Q: What is the starting design, and how does it sit on its target?

The target, a DUF4142 domain-containing protein from Hymenobacteraceae: MTNKWIFTLGVAGILCSSTGCATLGIGTDGAPTGTGTGTETQSTKQADQAFVTSAASSGQLEVRLSEVALQKAVTVETREFSRIMVNHHSKANSELQSLARQQGLAYSTTLRAEHQAIFDRVSKLTGAAFEKAYATEMEAVHQQDVTLFQGASQGNLNVSLRGYAIKTLPVLQGHLRLATQLKNVLTK

The starting 66-residue minibinder: MRRRAMDRLIDILEDLLDNGKLSPRTRRALFRLLIRLIEPQFNGRDPSPDEVEELLAAFADAAKDD

Folding the sequences together gives this model.
């Protein structure tokens, strides 16, 4: 209860190792291990690229779906939440794109299949049905983002991407909290 | 463990949203208040006392017919 909102810029490094950090497969399994430049060449690049690909896809979904919500929302609550999502995730996406470029990693705005399916299904809905589905899916995607970024904060990524994950994680945790409460407001 | 007054307020409001018997109107107003209190924390700060007073007054006005 007492530490619900660790939103003082999360670079202070409370890196709580939870079981979920390892479940996303970020650079922890099967990679060659060693302490030299050679050990980071292939497995670190693969882990770096996997993180960028996953974070870019969820960040694009969160922006795209929230832009739809700005157009379709029938409640002030959904509109305010979606404006925060567009603002914060657009900035986070731009920062990730710049970091990916600096690190020689590919950055794509193409949604992976599961995110595209969410977008397609939810964007067709209207009214209260849209808002309930939007809040539900935003809660789910942010839970996945929190798990991904928790792993990335503790993982074997290059220092710039790890720093990005550490800084962004408390923002994602706050977003998850708001999505949960929006869902409750819309369904209770 | 140090607990900031703002963090306690936010906890109380979330508990009311989760567990309180609130009308839909009051529930929505409470969520809007919650957003306004939390949003500055994304930038590492709390709302000022004057901002909190204004936000609480707006909440009370939005909920006063309940």
């Amino acid at each position: 209860m007492t530490n619900k909102w660790i939103f003082t810029l999360g670079v202070a490094g409370i890196l709580c190792s939870s079981t979920g950090c390892a479940t996303l497969g970020i650079g922890t399994d099967g990679a060659p291990t060693g302490t030299g430049t050679g050990t980071e060449t292939q497995s670190t690049k693969q882990a770096d690229q996997a993180f960028v690909t996953s974070a870019a896809s969820s960040g694009q979904l969160e922006v795209r779906l929230s832009e739809v919500a700005l157009q379709k929302a029938v409640t002030v609550e959904t509109r305010e939440f979606s404006r925060i999502m567009v603002n914060h995730h657009s900035k986070a996406n731009s920062e990730l794109q710049s970091l990916a470029r600096q690190q020689g990693l590919a950055y794509s705005t193409t949604l992976r299949a599961e995110h595209q399916a969410i977008f397609d299904r939810v964007s067709k809905l209207t009214g209260a049905a849209f808002e309930k589905a939007y809040a539900t899916e935003m809660e789910a995607v942010h839970q996945q983002d929190v798990t991904l970024f928790q792993g990335a904060s503790q993982g074997n990524l290059n220092v710039s991407l790890r720093g990005y994950a550490i800084k962004t994680l408390p923002v994602l945790q706050g977003h998850l909290r708001l999505a949960t409460q929006l869902k409750n407001v819309l369904t209770k | 463990m140090r607990r900031r007054a703002m963090d306690r307020l936010i906890d109380i409001l979330e508990d009311l949203l989760d567990n309180g018997k609130l009308s839909p109107r009051t529930r929505r107003a409470l969520f809007r208040l919650l957003i306004r209190l939390i949003e500055p924390q994304f930038n590492g700060r709390d709302p000022s006392p004057d901002e909190v007073e204004e936000l609480l007054a707006a909440f009370a006005d939005a909920a006063k017919d309940d």

A: The binder's first helix meets target R177 and Q181, while its second lies along two target helices, touching residues from V76 to H88 and from V171 to V185. All structures and binding effects here are computed from modelled interfaces, not measured.

Q: The first candidate is E14T. Binder E14, in the first helix, forms a salt bridge with target R177. What happens?

A: It outperforms the start by a wide margin in silico and becomes the incumbent. T14 hydrogen-bonds to R177 and rests against it. The pose shifts, bringing binder I10 against R177, I38 against L178 and F42 against I84. The shorter side chain probably lets the helices settle closer.

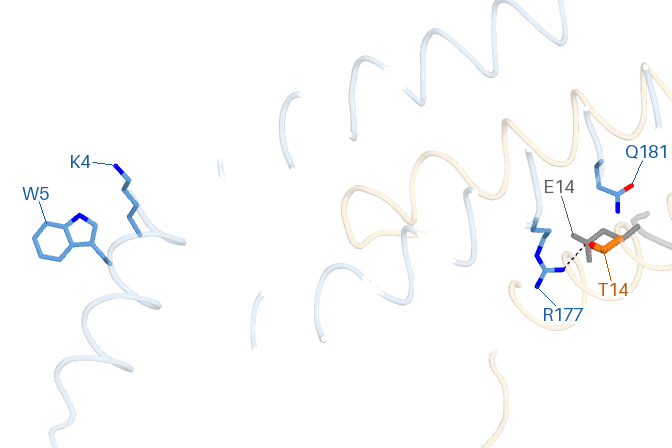
E14T near target R177 and Q181, with the old side chain gray, the new one orange and target residues blue. These views use one predicted model apiece and draw its polar contacts as dashes; some don't hold up in repeat predictions, and the text doesn't count them.

Q: What about F42Y/V52L? Binder F42, in the second helix, lies against target I84, V171, G174, H175 and L178. V52, in the third, has no lasting contact.

A: The pair is predicted to diminish binding. In a shifted pose, Y42 keeps V171 but otherwise moves to target H88, K91 and A92, hydrogen-bonding to E95. L52 stays off the interface. The hydroxyl may draw the ring from its largely nonpolar site, though neither mutation is isolated.

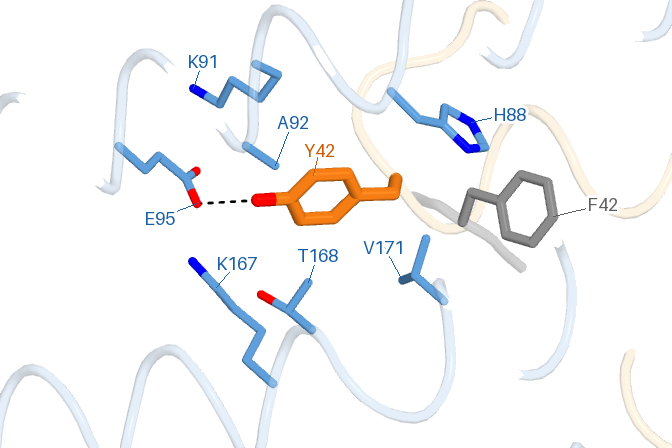
F42Y with target H88, K91, A92, E95 and V171.

Q: And F31Y? Binder F31 sits in the second helix among target E77, L178, Q181, L182 and V185.

A: It is computed to be strongly unfavorable. Y31 keeps those neighbors and hydrogen-bonds to the L178 backbone, but binder T14 and D18 lose their hydrogen bonds and L34 leaves L178. Making room for the hydroxyl seems to disturb the surrounding fit.

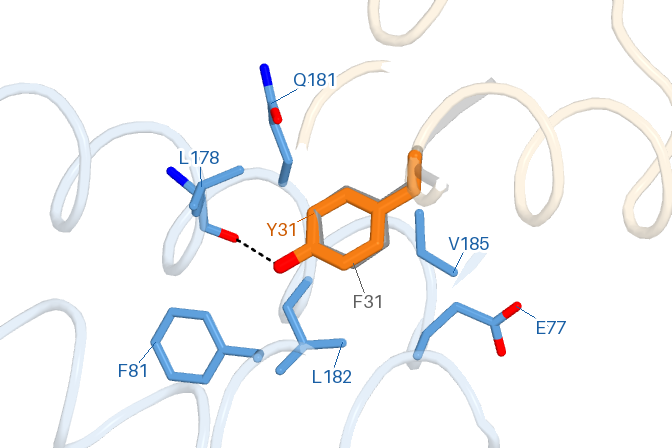
F31Y among target E77, L178, Q181, L182 and V185.

Q: E39D shortens a binder side chain that forms a salt bridge with target R83 and leans on I84. How does it fare?

A: It underperforms badly in silico. D39 still touches I84 and hydrogen-bonds to target H88, but the salt bridge is gone, the pose shifts and T14 loses its hydrogen bond. Aspartate is probably too short to reach R83 from the incumbent's pose.

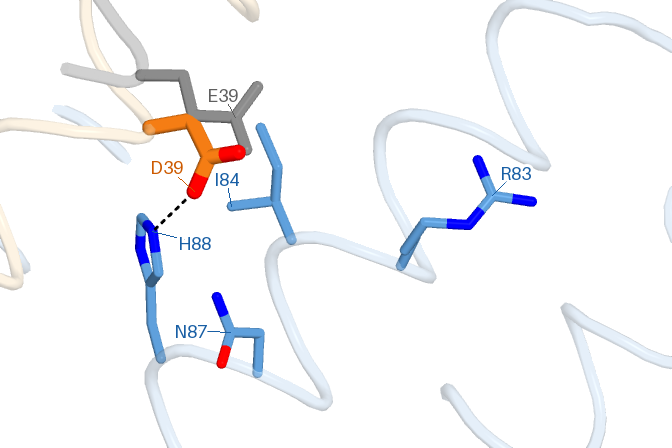
E39D beside target R83, I84 and H88.

Q: Next is D18Y/F42I. Binder D18 hydrogen-bonds to target Q181, and F42 occupies its site by V171 and H175.

A: Predicted binding falls. The pose shifts, Y18 only grazes target T180, Q181 and N184, and I42 moves to H88 and K91. Either the lost hydrogen bond or the vacated site could be responsible.

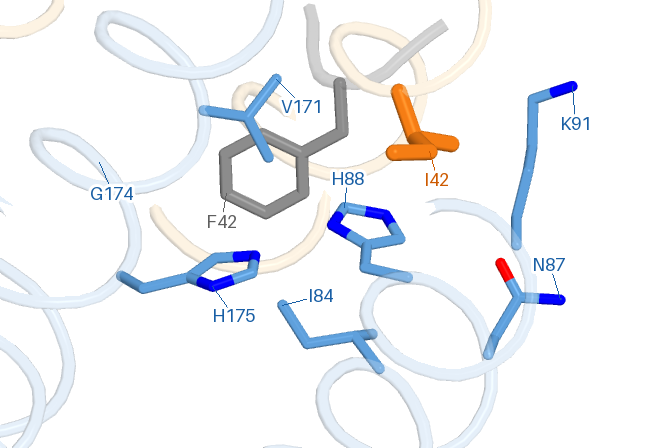
F42I with target H88, K91, V171 and H175.

Q: What does T14E/R28Y do? Binder T14 hydrogen-bonds to target R177, and R28 lies against E77 and V185.

A: It is predicted to diminish binding sharply. E14 regains its salt bridge and hydrogen-bonds to Q181, while Y28 touches target T75, E77 and V185. But the pose shifts, parting binder L34 from L178 and F42 from I84. Undoing E14T plausibly costs something, though this pair cannot apportion the loss.

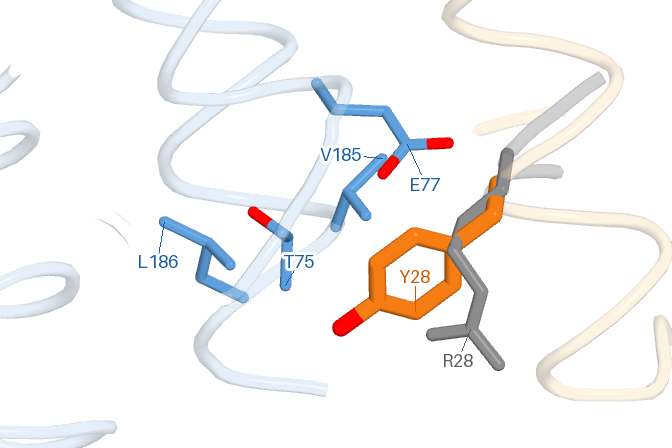
R28Y near target T75, E77 and V185.

Q: Consider R27M/F31H. Binder R27 touches target V185 and the like-charged K188, and F31 nestles by L178 and L182.

A: The candidate falls far behind the incumbent in silico. No reliable pose emerges, so there are no new contacts to interpret. A polar histidine may suit that hydrophobic patch poorly, but M27 could also contribute.

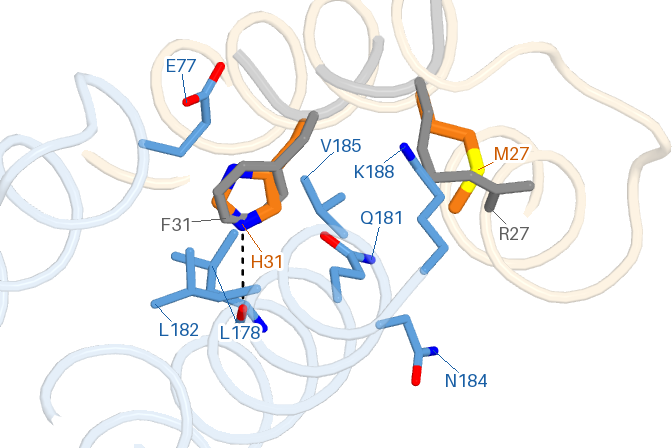
F31H and R27M with target L178, L182, V185 and K188.

Q: D11L/D18N removes two acids from the binder's first helix. D11 forms a salt bridge with target R177, and D18 hydrogen-bonds to Q181.

A: Together they are computed to be highly unfavorable. N18 hydrogen-bonds to Q181 and N184, but L11 merely brushes R177, which also loses its contact with I10 and its hydrogen bond to T14. Removing the arginine's charged partner is a likely cause, though not an isolated one.

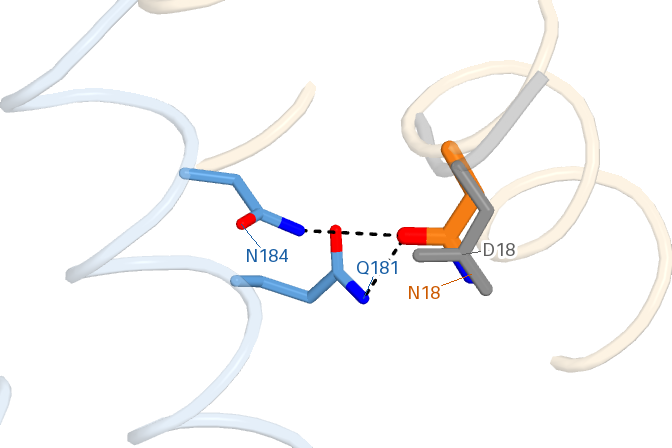
D18N beside target Q181 and N184.

Q: What about R28Y alone, replacing the binder arginine against target E77 and V185?

A: It underperforms heavily in silico. Y28 keeps both neighbors, yet the pose shifts, and again L34 leaves L178 and F42 leaves I84. A rigid, neutral ring probably suits the acidic E77 less well than a flexible, positive chain. This mutation could therefore account for much of the loss with T14E/R28Y.

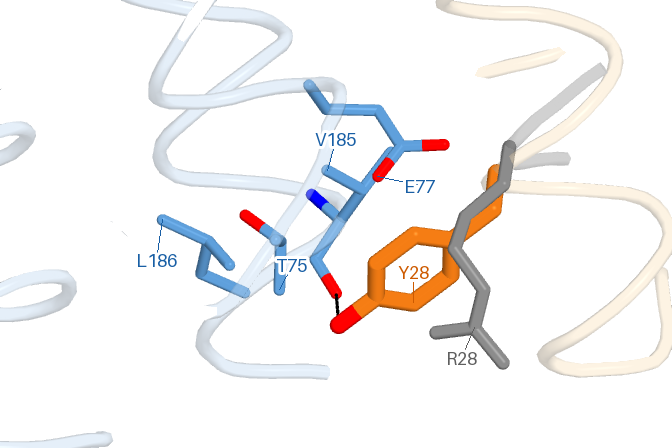
R28Y on its own, with target T75, E77 and V185.

Q: And I10V/R27K? Binder I10 rests on target R177, and R27 on V185 and K188.

A: Predicted binding is essentially unchanged, so the incumbent stays. V10 still touches R177, and K27 trades the old contacts for a hydrogen bond to target N184. Both positions appear to tolerate a similar side chain.

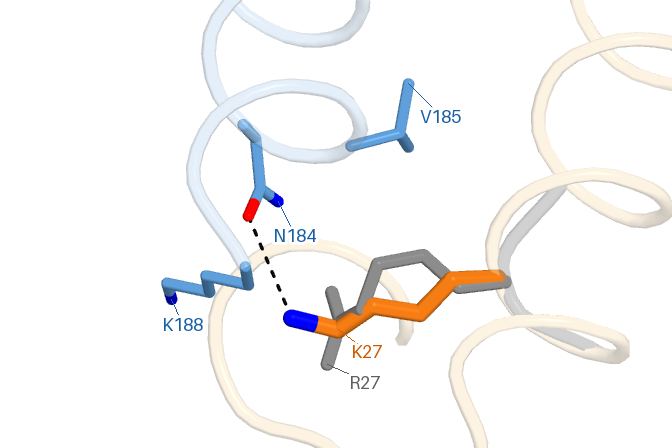
R27K near target N184, V185 and K188.

Q: Now P24D/I35L, both in the binder's second helix. P24 has no persistent contact, and I35 only skims target E77, E80, F81, I84 and L178.

A: This pair is predicted to boost binding and becomes the incumbent. L35 sits firmly against E80, F81, I84 and L178, while D24 just brushes K188. Binder R27 gains a hydrogen bond to the N184 backbone, and L34 reaches Q181. Leucine, branching farther from the backbone, may fill the groove between the target helices better, though D24 could share the credit.

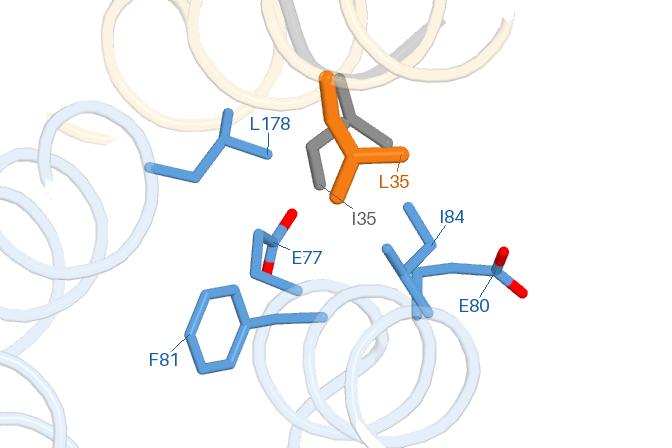
I35L with target E80, F81, I84 and L178.

Q: I38F enlarges a binder residue that touches target L178. What follows?

A: It is computed to be unfavorable. F38 reaches target G174 and R177 as well as L178, but I10 loses R177 and L34 loses Q181. The ring seems to gain its contacts by crowding its neighbors.

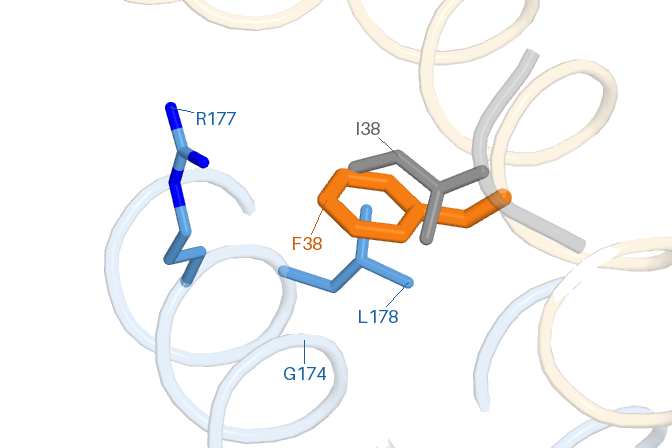
I38F against target G174, R177 and L178.

Q: How does F31Y fare on this incumbent, where binder F31 still lies among target E77, L178, Q181, L182 and V185?

A: It underperforms in silico. Y31 again hydrogen-bonds to the L178 backbone, while target R177 loses its contact with I10, its salt bridge with D11 and its hydrogen bond to T14. The hydroxyl apparently unsettles the first helix here too.

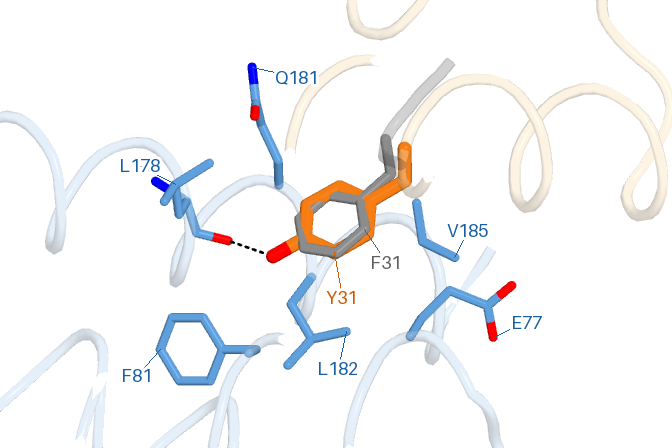
F31Y with target F81, L178, Q181 and L182.

Q: D18E lengthens the binder acid that hydrogen-bonds to target Q181. Does that matter?

A: The computed effect is neutral, and the mutation is not kept. E18 preserves the hydrogen bond and lies against Q181, while L34 loses L178. Either acid seems able to serve.

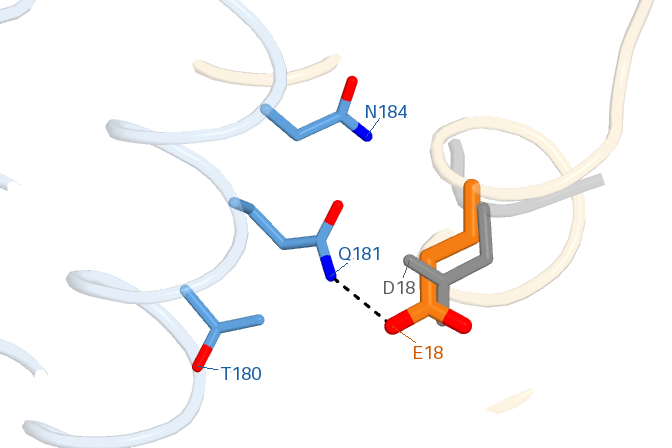
D18E beside target T180, Q181 and N184.

Q: What of S23D/F31Y? Binder S23 is a loop residue without a regular target partner, and F31 occupies the patch around L182.

A: A large drop in binding is predicted. D23 makes no lasting contact, and Y31 repeats its backbone hydrogen bond, with the same losses at R177. Tyrosine probably does much of the harm, but the contacts don't explain why this pair fares worse than F31Y alone.

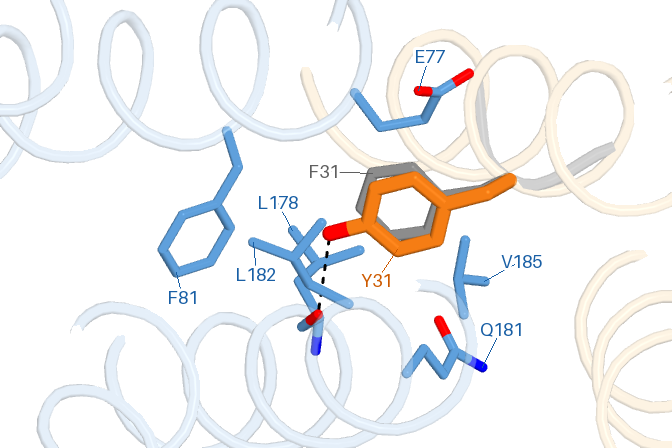
F31Y among target E77, L178, Q181 and L182, with the old binder laid onto the new pose.

Q: And R2S, near the binder's N-terminus, where R2 has no stable target contact?

A: It ties with the incumbent in silico and is not carried forward. S2 also stays clear of the target, which likely explains the indifference.

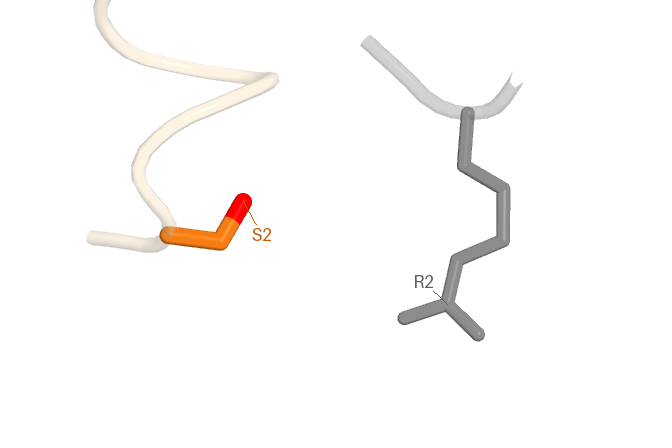
R2S, with the old binder laid onto the new pose and no target residue close enough to draw.

Q: Take I38F/F42V. Binder I38 touches target L178, and F42 spans I84, V171, G174, H175 and L178.

A: The combination is computed to be very unfavorable. F38 touches G174 and L178, while V42 moves to H88 and K91. The loss exceeds that of I38F alone, suggesting that valine is too small to replace the ring.

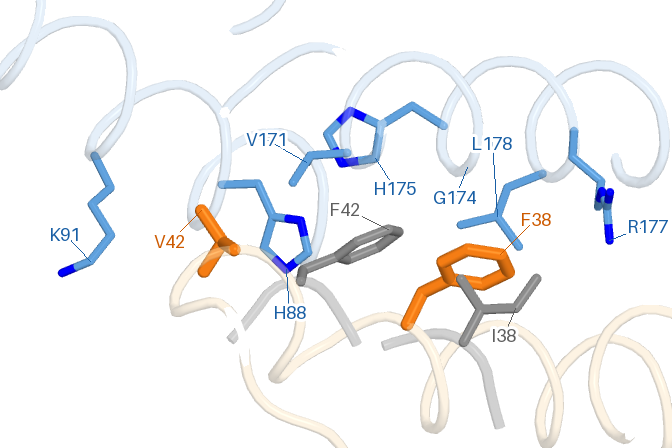
F42V and I38F with target H88, K91, G174 and L178.

Q: Which design is best overall?

A: The one carrying E14T/P24D/I35L. It far outperforms the start in silico, and its interface is predicted with confidence.

Its sequence: MRRRAMDRLIDILTDLLDNGKLSDRTRRALFRLLLRLIEPQFNGRDPSPDEVEELLAAFADAAKDD

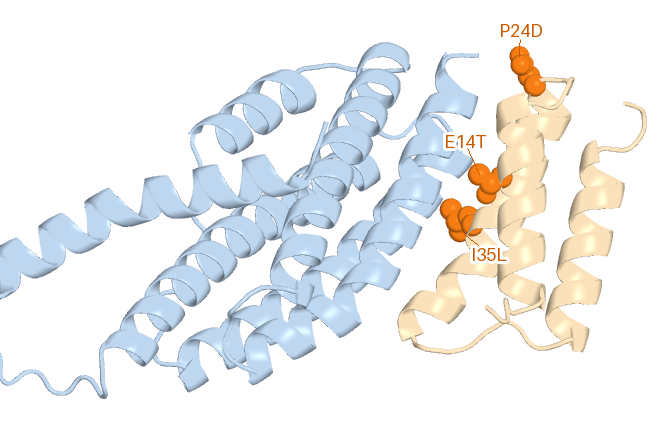
The final complex, with the target pale blue, the binder pale orange and side chains that differ from the start as orange spheres.

Q: What does this target want from a binder?

A: The predictions favor a hydrophobic stripe on the binder's second helix: F31 against target L178, L182 and V185, L34 and I38 against L178, L35 against F81 and I84, and F42 by V171 and H175. Around it they favor a long acid at binder position 39 for target R83 and arginines at 28 and 32 for E77, although 32, like 34, is never varied. On the first helix, they favor a short threonine at 14 and an acid at 11 for target R177, and either acid at 18 for Q181.

They argue against tyrosine at 28 or 31, phenylalanine at 38 and aspartate at 39. Replacing F42 also looks costly, though it is only tried alongside other mutations. Above all, the predictions discourage gaining one contact at the expense of the surrounding fit.